Shaping a nanobody interface against NirD

An exposed protein surface that mixes oily patches with charged and polar groups poses a chemical problem: a binder has to cover the hydrophobic side chains without burying their polar neighbours unpaired. The site studied here was such a surface, formed by strands and loops of NirD, the small subunit of nitrite reductase from Alteromonadales. All structures and binding effects were predicted from computer models of the interface, and none was measured.

Target sequence: MTTLAYADEQLSTATQSQRWVDICRQDQLIEDTGVAALLENGKQVAIFQLALKAQQIYAVSNFDPIGQANVLYRGIVGCVNSEPVVASPLFKQPFSLIDGRCVTDESISISVYPTRINDGKVQLLISD

Starting nanobody: EVQLVESGGGLVQAGGSLRLSCVASGITISGSLLAWYRQPPGNERDWVATINLDVPTYADSVKGRFTVSRDNAKNTLYLQMNSLEPEDTATYYCWDRKHKIWGQGTLVTVSS

The two are predicted to dock like this:
Amino acid sequence: MTTLAYADEQLSTATQSQRWVDICRQDQLIEDTGVAALLENGKQVAIFQLALKAQQIYAVSNFDPIGQANVLYRGIVGCVNSEPVVASPLFKQPFSLIDGRCVTDESISISVYPTRINDGKVQLLISD
Amino acid sequence: EVQLVESGGGLVQAGGSLRLSCVASGITISGSLLAWYRQPPGNERDWVATINLDVPTYADSVKGRFTVSRDNAKNTLYLQMNSLEPEDTATYYCWDRKHKIWGQGTLVTVSS
Repeated sequence: MTTLAYADEQLSTATQSQRWVDICRQDQLIEDTGVAALLENGKQVAIFQLALKAQQIYAVSNFDPIGQANVLYRGIVGCVNSEPVVASPLFKQPFSLIDGRCVTDESISISVYPTRINDGKVQLLISD
Repeated sequence: EVQLVESGGGLVQAGGSLRLSCVASGITISGSLLAWYRQPPGNERDWVATINLDVPTYADSVKGRFTVSRDNAKNTLYLQMNSLEPEDTATYYCWDRKHKIWGQGTLVTVSS
């Protein structure tokens, strides 16, 4: 019994592996208020459930690249042209919760994670 | 040399369909979050659809009518637009978050 097949299989998957990971229960989210979570890879995410978007859940990097701090979960949520955004609590720049771009400076963006609800739990799709 | 180029726009009757393409050159779009936006005449740019790690999301105004997809082998993002309405008239742009670039746009006109 050997593991030779495992090594070859890993080489053939040069693209990133993707997996849905449990982050929290849905009932731990507070409407229009961010929740911070720490991923196994050390990255922090900010998770929002928006009342105005039919309780849609959004997940973005918690790191504000302009303010250089993990603070976006404390940001103020809103909409710009029906696009949901979070405004950084430090410098008020709006980041799209959909695609991560800074709406006022499109040369800057943050990471966005797909979300879903599975058996009452919030899951994020993580790519290694 | 790095660019996104949209195509497939044109004039179409209400109720009709179009398929937009966004071809990337100089970069690889696999692994990127990609989005479609549109700018109606005289209005600001609105979000339409996003595909992120092959998970699509849609603006409420287009759900059920539009489908976003990606073909990594062709380095191309698509937007299939069905049941078009005059309110869908706009210039459509694609956007790549990883490389922070926009295409130049393709005009879609939906006549009643």

Residues are numbered sequentially along each chain, not by an antibody scheme. In the starting model, the nanobody's CDR2 lay against target Q18, W20, P114 and L125, its CDR3 met target D99 and the loop around S109, and its framework touched target N81, E83, I98, R101 and E106. Each design was made from the baseline, the best sequence up to that point, and compared with it. Mutations always refer to the nanobody.

S32N+T57R, in CDR1 and CDR2 respectively, improved the modelled interface. Position 32 made no steady contact before or after. T57 had also been idle, but the longer arginine hydrogen-bonded to the backbone of target I57 and packed against target Y58, while nanobody K100 gained packing on target S109. Arginine's reach and hydrogen-bond donors offered the likelier explanation, although the two mutations were not separated. Both entered the baseline.

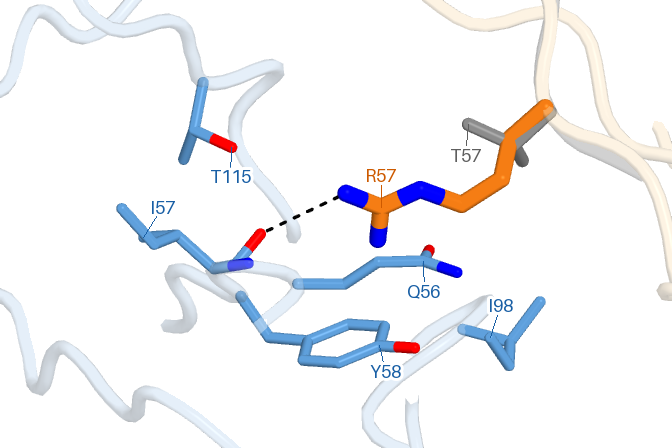
T57R beside target Q56, I57, Y58, I98 and T115, with the old side chain in gray, the new one in orange and target residues in blue. Throughout, dashed lines are the polar contacts of just the one model drawn; only those that persist from model to model count as bonds in the text.

With T28S+D54P+R57T, the modelled interface deteriorated sharply, and no reliable pose emerged. Neither T28 in CDR1 nor D54 in CDR2 had steadily touched the target. Restoring threonine removed the arginine that had reached target I57 and Y58, and proline may also have distorted CDR2 by restricting its backbone. The baseline stayed.

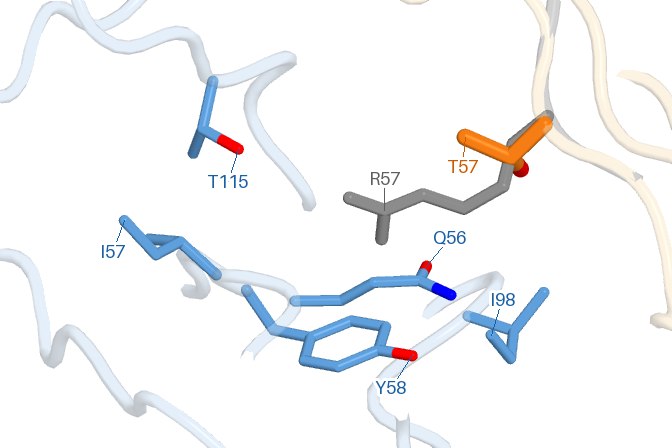
R57T overlaid on the baseline pose, near target I57, Y58 and I98.

L33F+N52Y placed aromatic rings in CDR1 and CDR2, and the modelled interface deteriorated greatly. F33 kept the leucine's packing on target D99 and V112 and added target I98. Y52 packed on target V112 and P114 but lacked the asparagine's hydrogen bond to the V112 backbone. Contacts came and went elsewhere, with nanobody Y37 and W95 losing packing on target R101 and D99 respectively. The rings may have crowded the surface, and neither was kept.

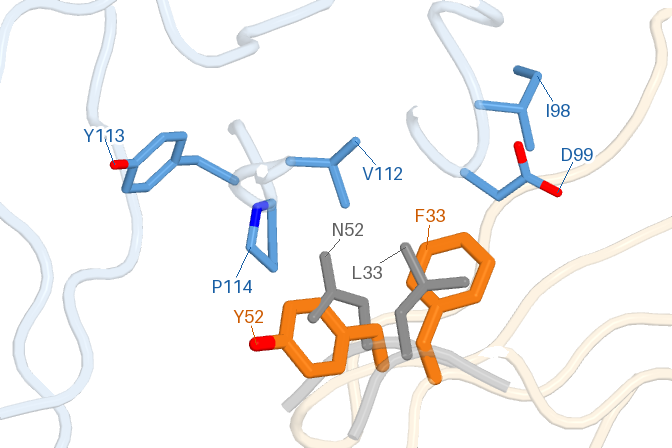
L33F and N52Y beside target I98, D99, V112 and P114.

A large deterioration followed L33G+K100L, which left the model unable to place the nanobody with confidence. Glycine removed the CDR1 side chain that had covered target D99 and V112. In CDR3, leucine replaced a flexible, charged lysine that had lain along target S107, I108 and S109, a fairly polar stretch. Either change could have been responsible, and both were dropped.

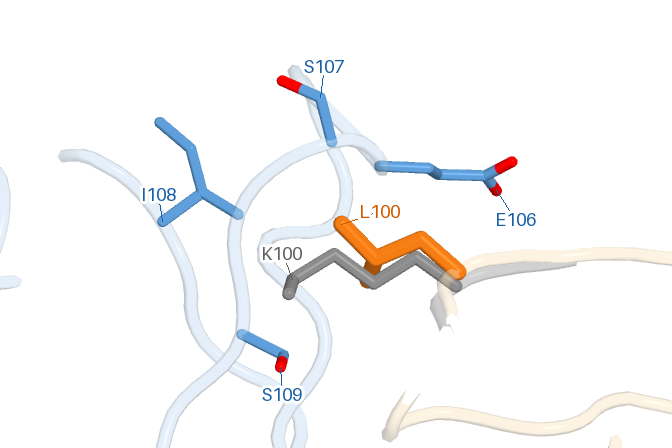
K100L superimposed on the baseline pose, along target E106 to S109.

Under L53S+R57T+R97K, the modelled interface again deteriorated severely. L53 in CDR2 had packed on target Q18, P114, L125 and S127, whereas serine only grazed Q18 and L125. T57 merely brushed target I98, without the arginine's contacts. In CDR3, K97 preserved the hydrogen bonds to target S109 and the I110 backbone and added one to the D99 backbone. Thinner CDR2 contact therefore seemed the likelier cause, which a new salt bridge from nanobody D60 to target K53 did not offset. The baseline was unchanged.

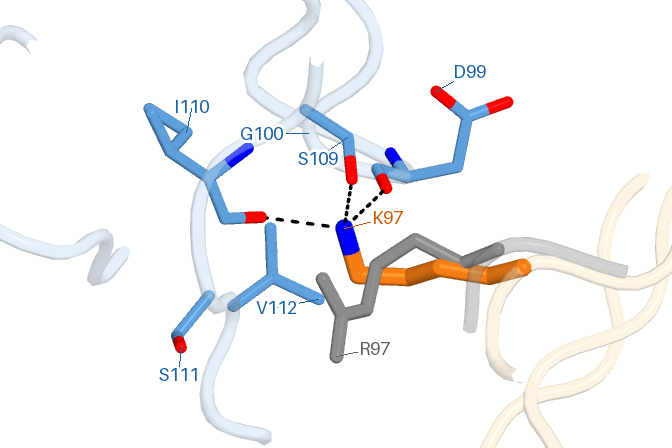
R97K beside target D99, S109 and I110.

The modelled interface deteriorated steeply with L53Q+V55L+R97N, and no dependable binding pose was found. Glutamine put a polar amide where leucine had met target P114 and L125, and L55 added bulk where the CDR2 valine had rested on target P114. Asparagine shortened the side chain that had reached target S109 and I110. The effects could not be disentangled, and the design was set aside.

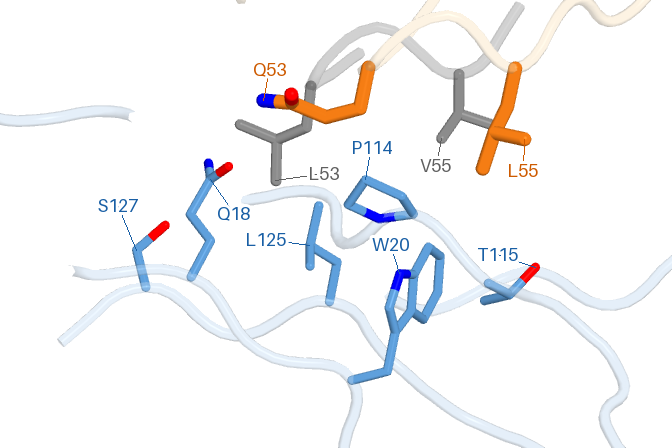
L53Q and V55L near target Q18, W20, P114 and L125.

N52Y+R57D, both in CDR2, caused a major deterioration and left the binding pose uncertain. Tyrosine removed the small amide that had bonded to the target V112 backbone. Aspartate, short and negative, could not be expected to imitate arginine's hydrogen-bond donation at target I57 or its packing on target Y58. Neither went forward.

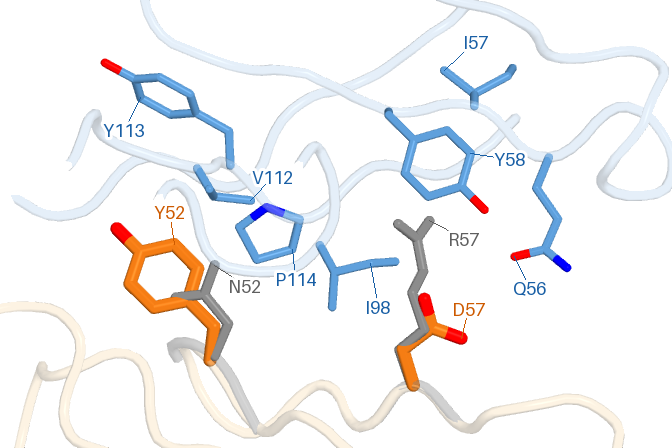
R57D and N52Y laid onto the baseline pose, near target I57, Y58, V112 and P114.

R97M, a single CDR3 mutation, improved the modelled interface. Methionine gave up the arginine's hydrogen bonds to target S109 and the I110 backbone, and simply packed on target D99 and S109. Elsewhere, nanobody W95 gained a hydrogen bond to target D99, nanobody R45 formed a backbone hydrogen bond with target N81, and nanobody V55 touched target W20. A long, neutral side chain may have filled this space without the cost of stripping water from a charge. R97M joined the baseline.

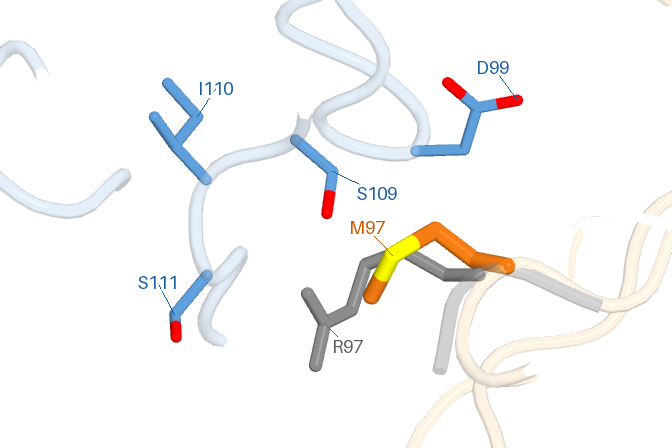
R97M beside target D99, S109, I110 and S111.

For L33I+N52L+K100N, the deterioration was large, with no trustworthy pose to inspect. Isoleucine moved a branch closer to the backbone where leucine had met target D99 and V112. Leucine at 52 resembled asparagine in shape but could not repeat its hydrogen bond to target V112, and N100 had less reach than the lysine along target S107 to S109. All three were discarded.

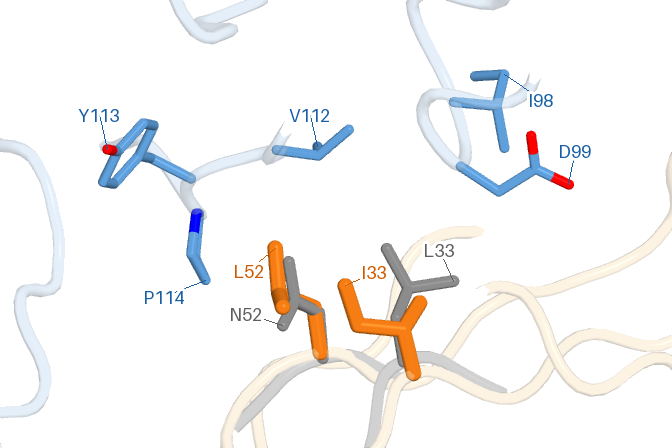
N52L and L33I overlaid on the baseline pose, near target D99, V112 and P114.

When L53Y was tried alone, the modelled interface deteriorated, though less drastically. Tyrosine retained the leucine's packing on target Q18, P114, L125 and S127 and added a hydrogen bond to S127. Nanobody R57 and D60 also gained polar contacts, but nanobody R45 lost its bond to target N81 and nanobody W95 its packing on target D99. The ring may have shifted the whole binder a little, at a cost the new bonds did not repay. Leucine stayed in the baseline.

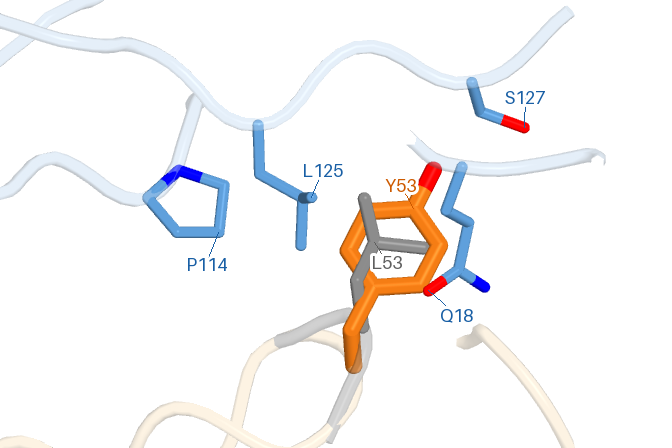
L53Y among target Q18, P114, L125 and S127.

L33V+L53H+V55W made the modelled interface deteriorate heavily, and the nanobody found no convincing placement. Valine shortened the side chain facing target D99 and V112, while histidine brought a polar ring toward target L125. Tryptophan demanded far more room than the valine against target W20 and P114, so crowding in CDR2 was one possible cause. The baseline remained.

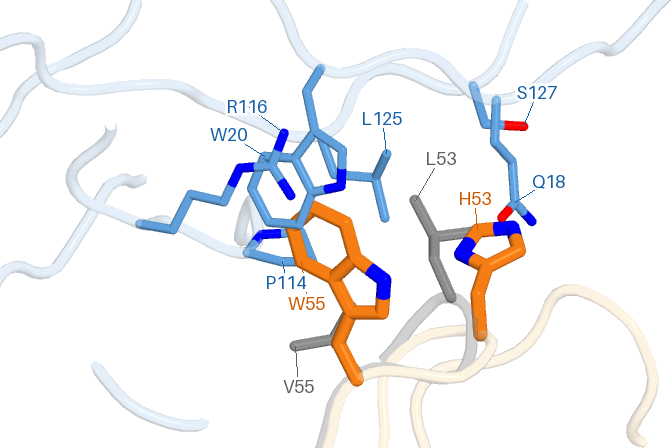
V55W and L53H superimposed on the baseline pose, near target Q18, W20, P114 and L125.

The modelled interface also deteriorated greatly with L53S+V55L+K100I, again without a reliable pose. The CDR2 mutations shrank one side chain and enlarged another around target P114. Isoleucine at 100 could not supply the side-chain hydrogen bonding available to the lysine, which had bonded to target S109. No single mutation could be blamed, and none was adopted.

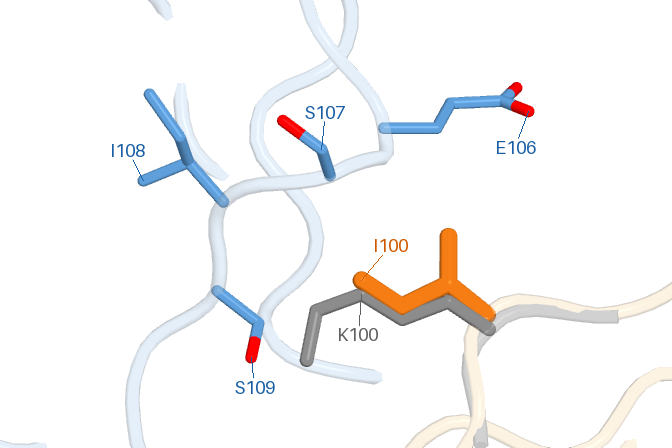
K100I laid onto the baseline pose, along target E106 to S109.

L53S by itself produced a large deterioration. Serine hydrogen-bonded to target Q18 but abandoned the leucine's packing, including that on target P114 and L125, and nanobody R45 lost its bond to target N81. In this background, a small polar contact apparently did not replace the lost hydrophobic cover. The baseline was retained.

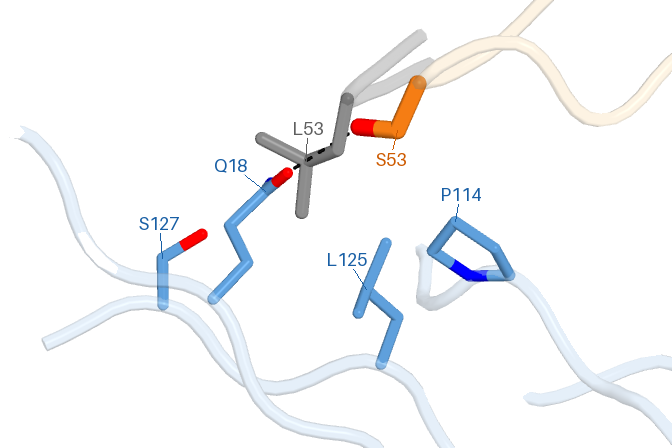
L53S beside target Q18, P114, L125 and S127.

With L33V+L53G+M97K, the modelled interface deteriorated by a wide margin. V33 touched target D99 but no longer V112, and G53 made no steady contact. K97 bonded to the backbones of target D99 and I110, while nanobody N52, W95 and K100 each lost a hydrogen bond. Nanobody W47 gained contacts with target N81 and P84, but emptying position 53 and restoring a charge at 97 may have cost more. The design was not kept.

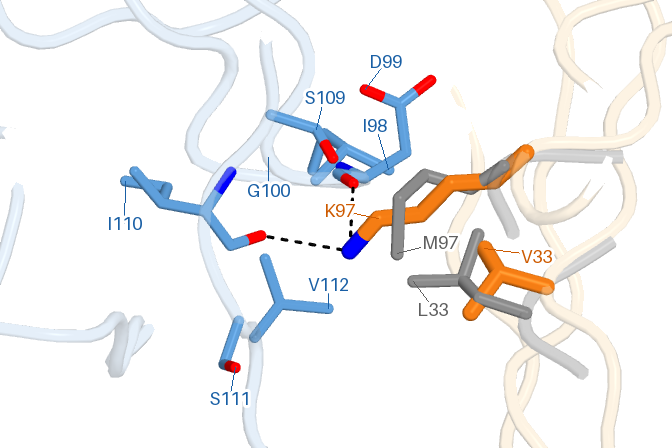
M97K and L33V near target D99, S109, I110 and V112.

L33F+N52L+L53R led to a severe deterioration, with no well-defined pose. Phenylalanine added bulk by target D99 and V112, leucine removed the amide that had bonded to target V112, and arginine brought a charge to the hydrophobic patch at target P114 and L125. Any of these could have disturbed the fit, and the baseline stood.

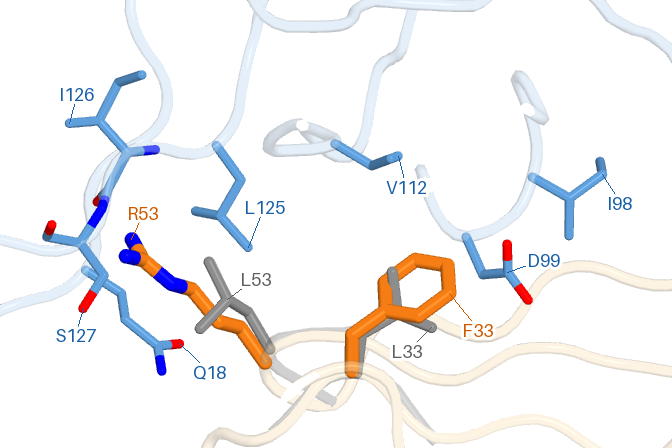
L33F and L53R overlaid on the baseline pose, near target Q18, D99, V112 and L125.

L33V+L53S+K98D improved the modelled interface. V33 kept only the packing on target D99, S53 traded the leucine's packing for a hydrogen bond to target Q18, and position 98 in CDR3 made no steady contact as either lysine or aspartate. Framework residue W47 gained a backbone-to-backbone hydrogen bond with target N81 and packing on target S82 and P84, while nanobody Y37, R45 and N52 each lost a hydrogen bond. The nanobody may have settled differently, but W47 had made similar gains with L33V+L53G+M97K, so the contacts did not fully explain the result. Since L53S alone had been harmful, its effect evidently depended on L33V, K98D or both. All three were carried forward.

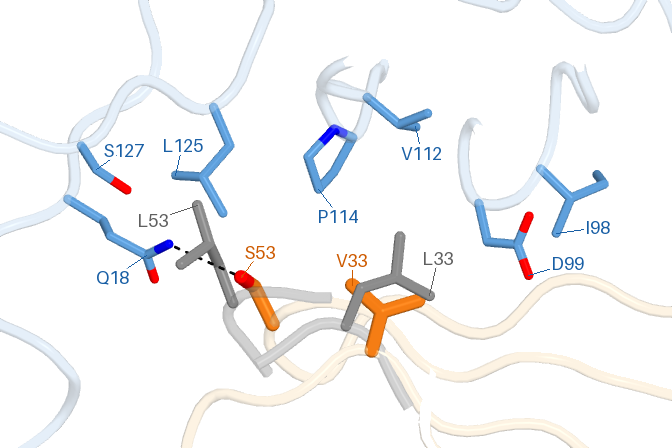
L53S and L33V near target Q18, D99, V112, P114 and L125.

That design was the best overall, carrying S32N+L33V+L53S+T57R+R97M+K98D. Its modelled interface was confidently placed and greatly improved over the start.

Final nanobody: EVQLVESGGGLVQAGGSLRLSCVASGITISGNVLAWYRQPPGNERDWVATINSDVPRYADSVKGRFTVSRDNAKNTLYLQMNSLEPEDTATYYCWDMDHKIWGQGTLVTVSS

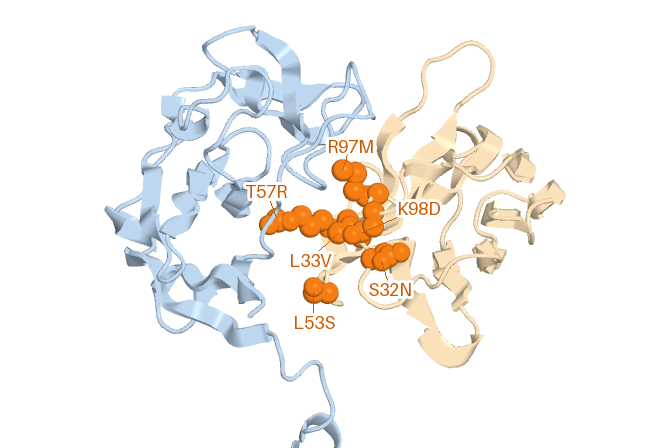
The whole final complex, with the target in pale blue, the nanobody in pale orange and side chains that differ from the start as orange spheres.

Against this target, the predictions favored a binder whose framework shared the work with its loops. Nanobody Y37, W47, W95 and W102, never varied, supplied aromatic packing and hydrogen bonds across target N81 to P84, I98, D99, R101 and E106. Nanobody E44 bonded to target N81, and nanobody D60 paired with target K53. Among the varied positions, the predictions favored neutral, flexible methionine at 97, against target D99 and R101, and a long hydrogen-bond donor, arginine, at 57, reaching target I57, Y58 and T115.

They also favored keeping compact N52 and V55 by target P114, K100 by target S107, and a modest aliphatic side chain at 33, although alternatives there were tested only in combinations. Position 53 depended on context: leucine outperformed tyrosine and serine in single comparisons, and serine succeeded only alongside V33 and D98. The predictions argued for avoiding added aromatic bulk at 33, 52, 53 and 55, glycine at 33 or 53, and a positive charge at 97, and against judging a mutation by its new hydrogen bonds alone.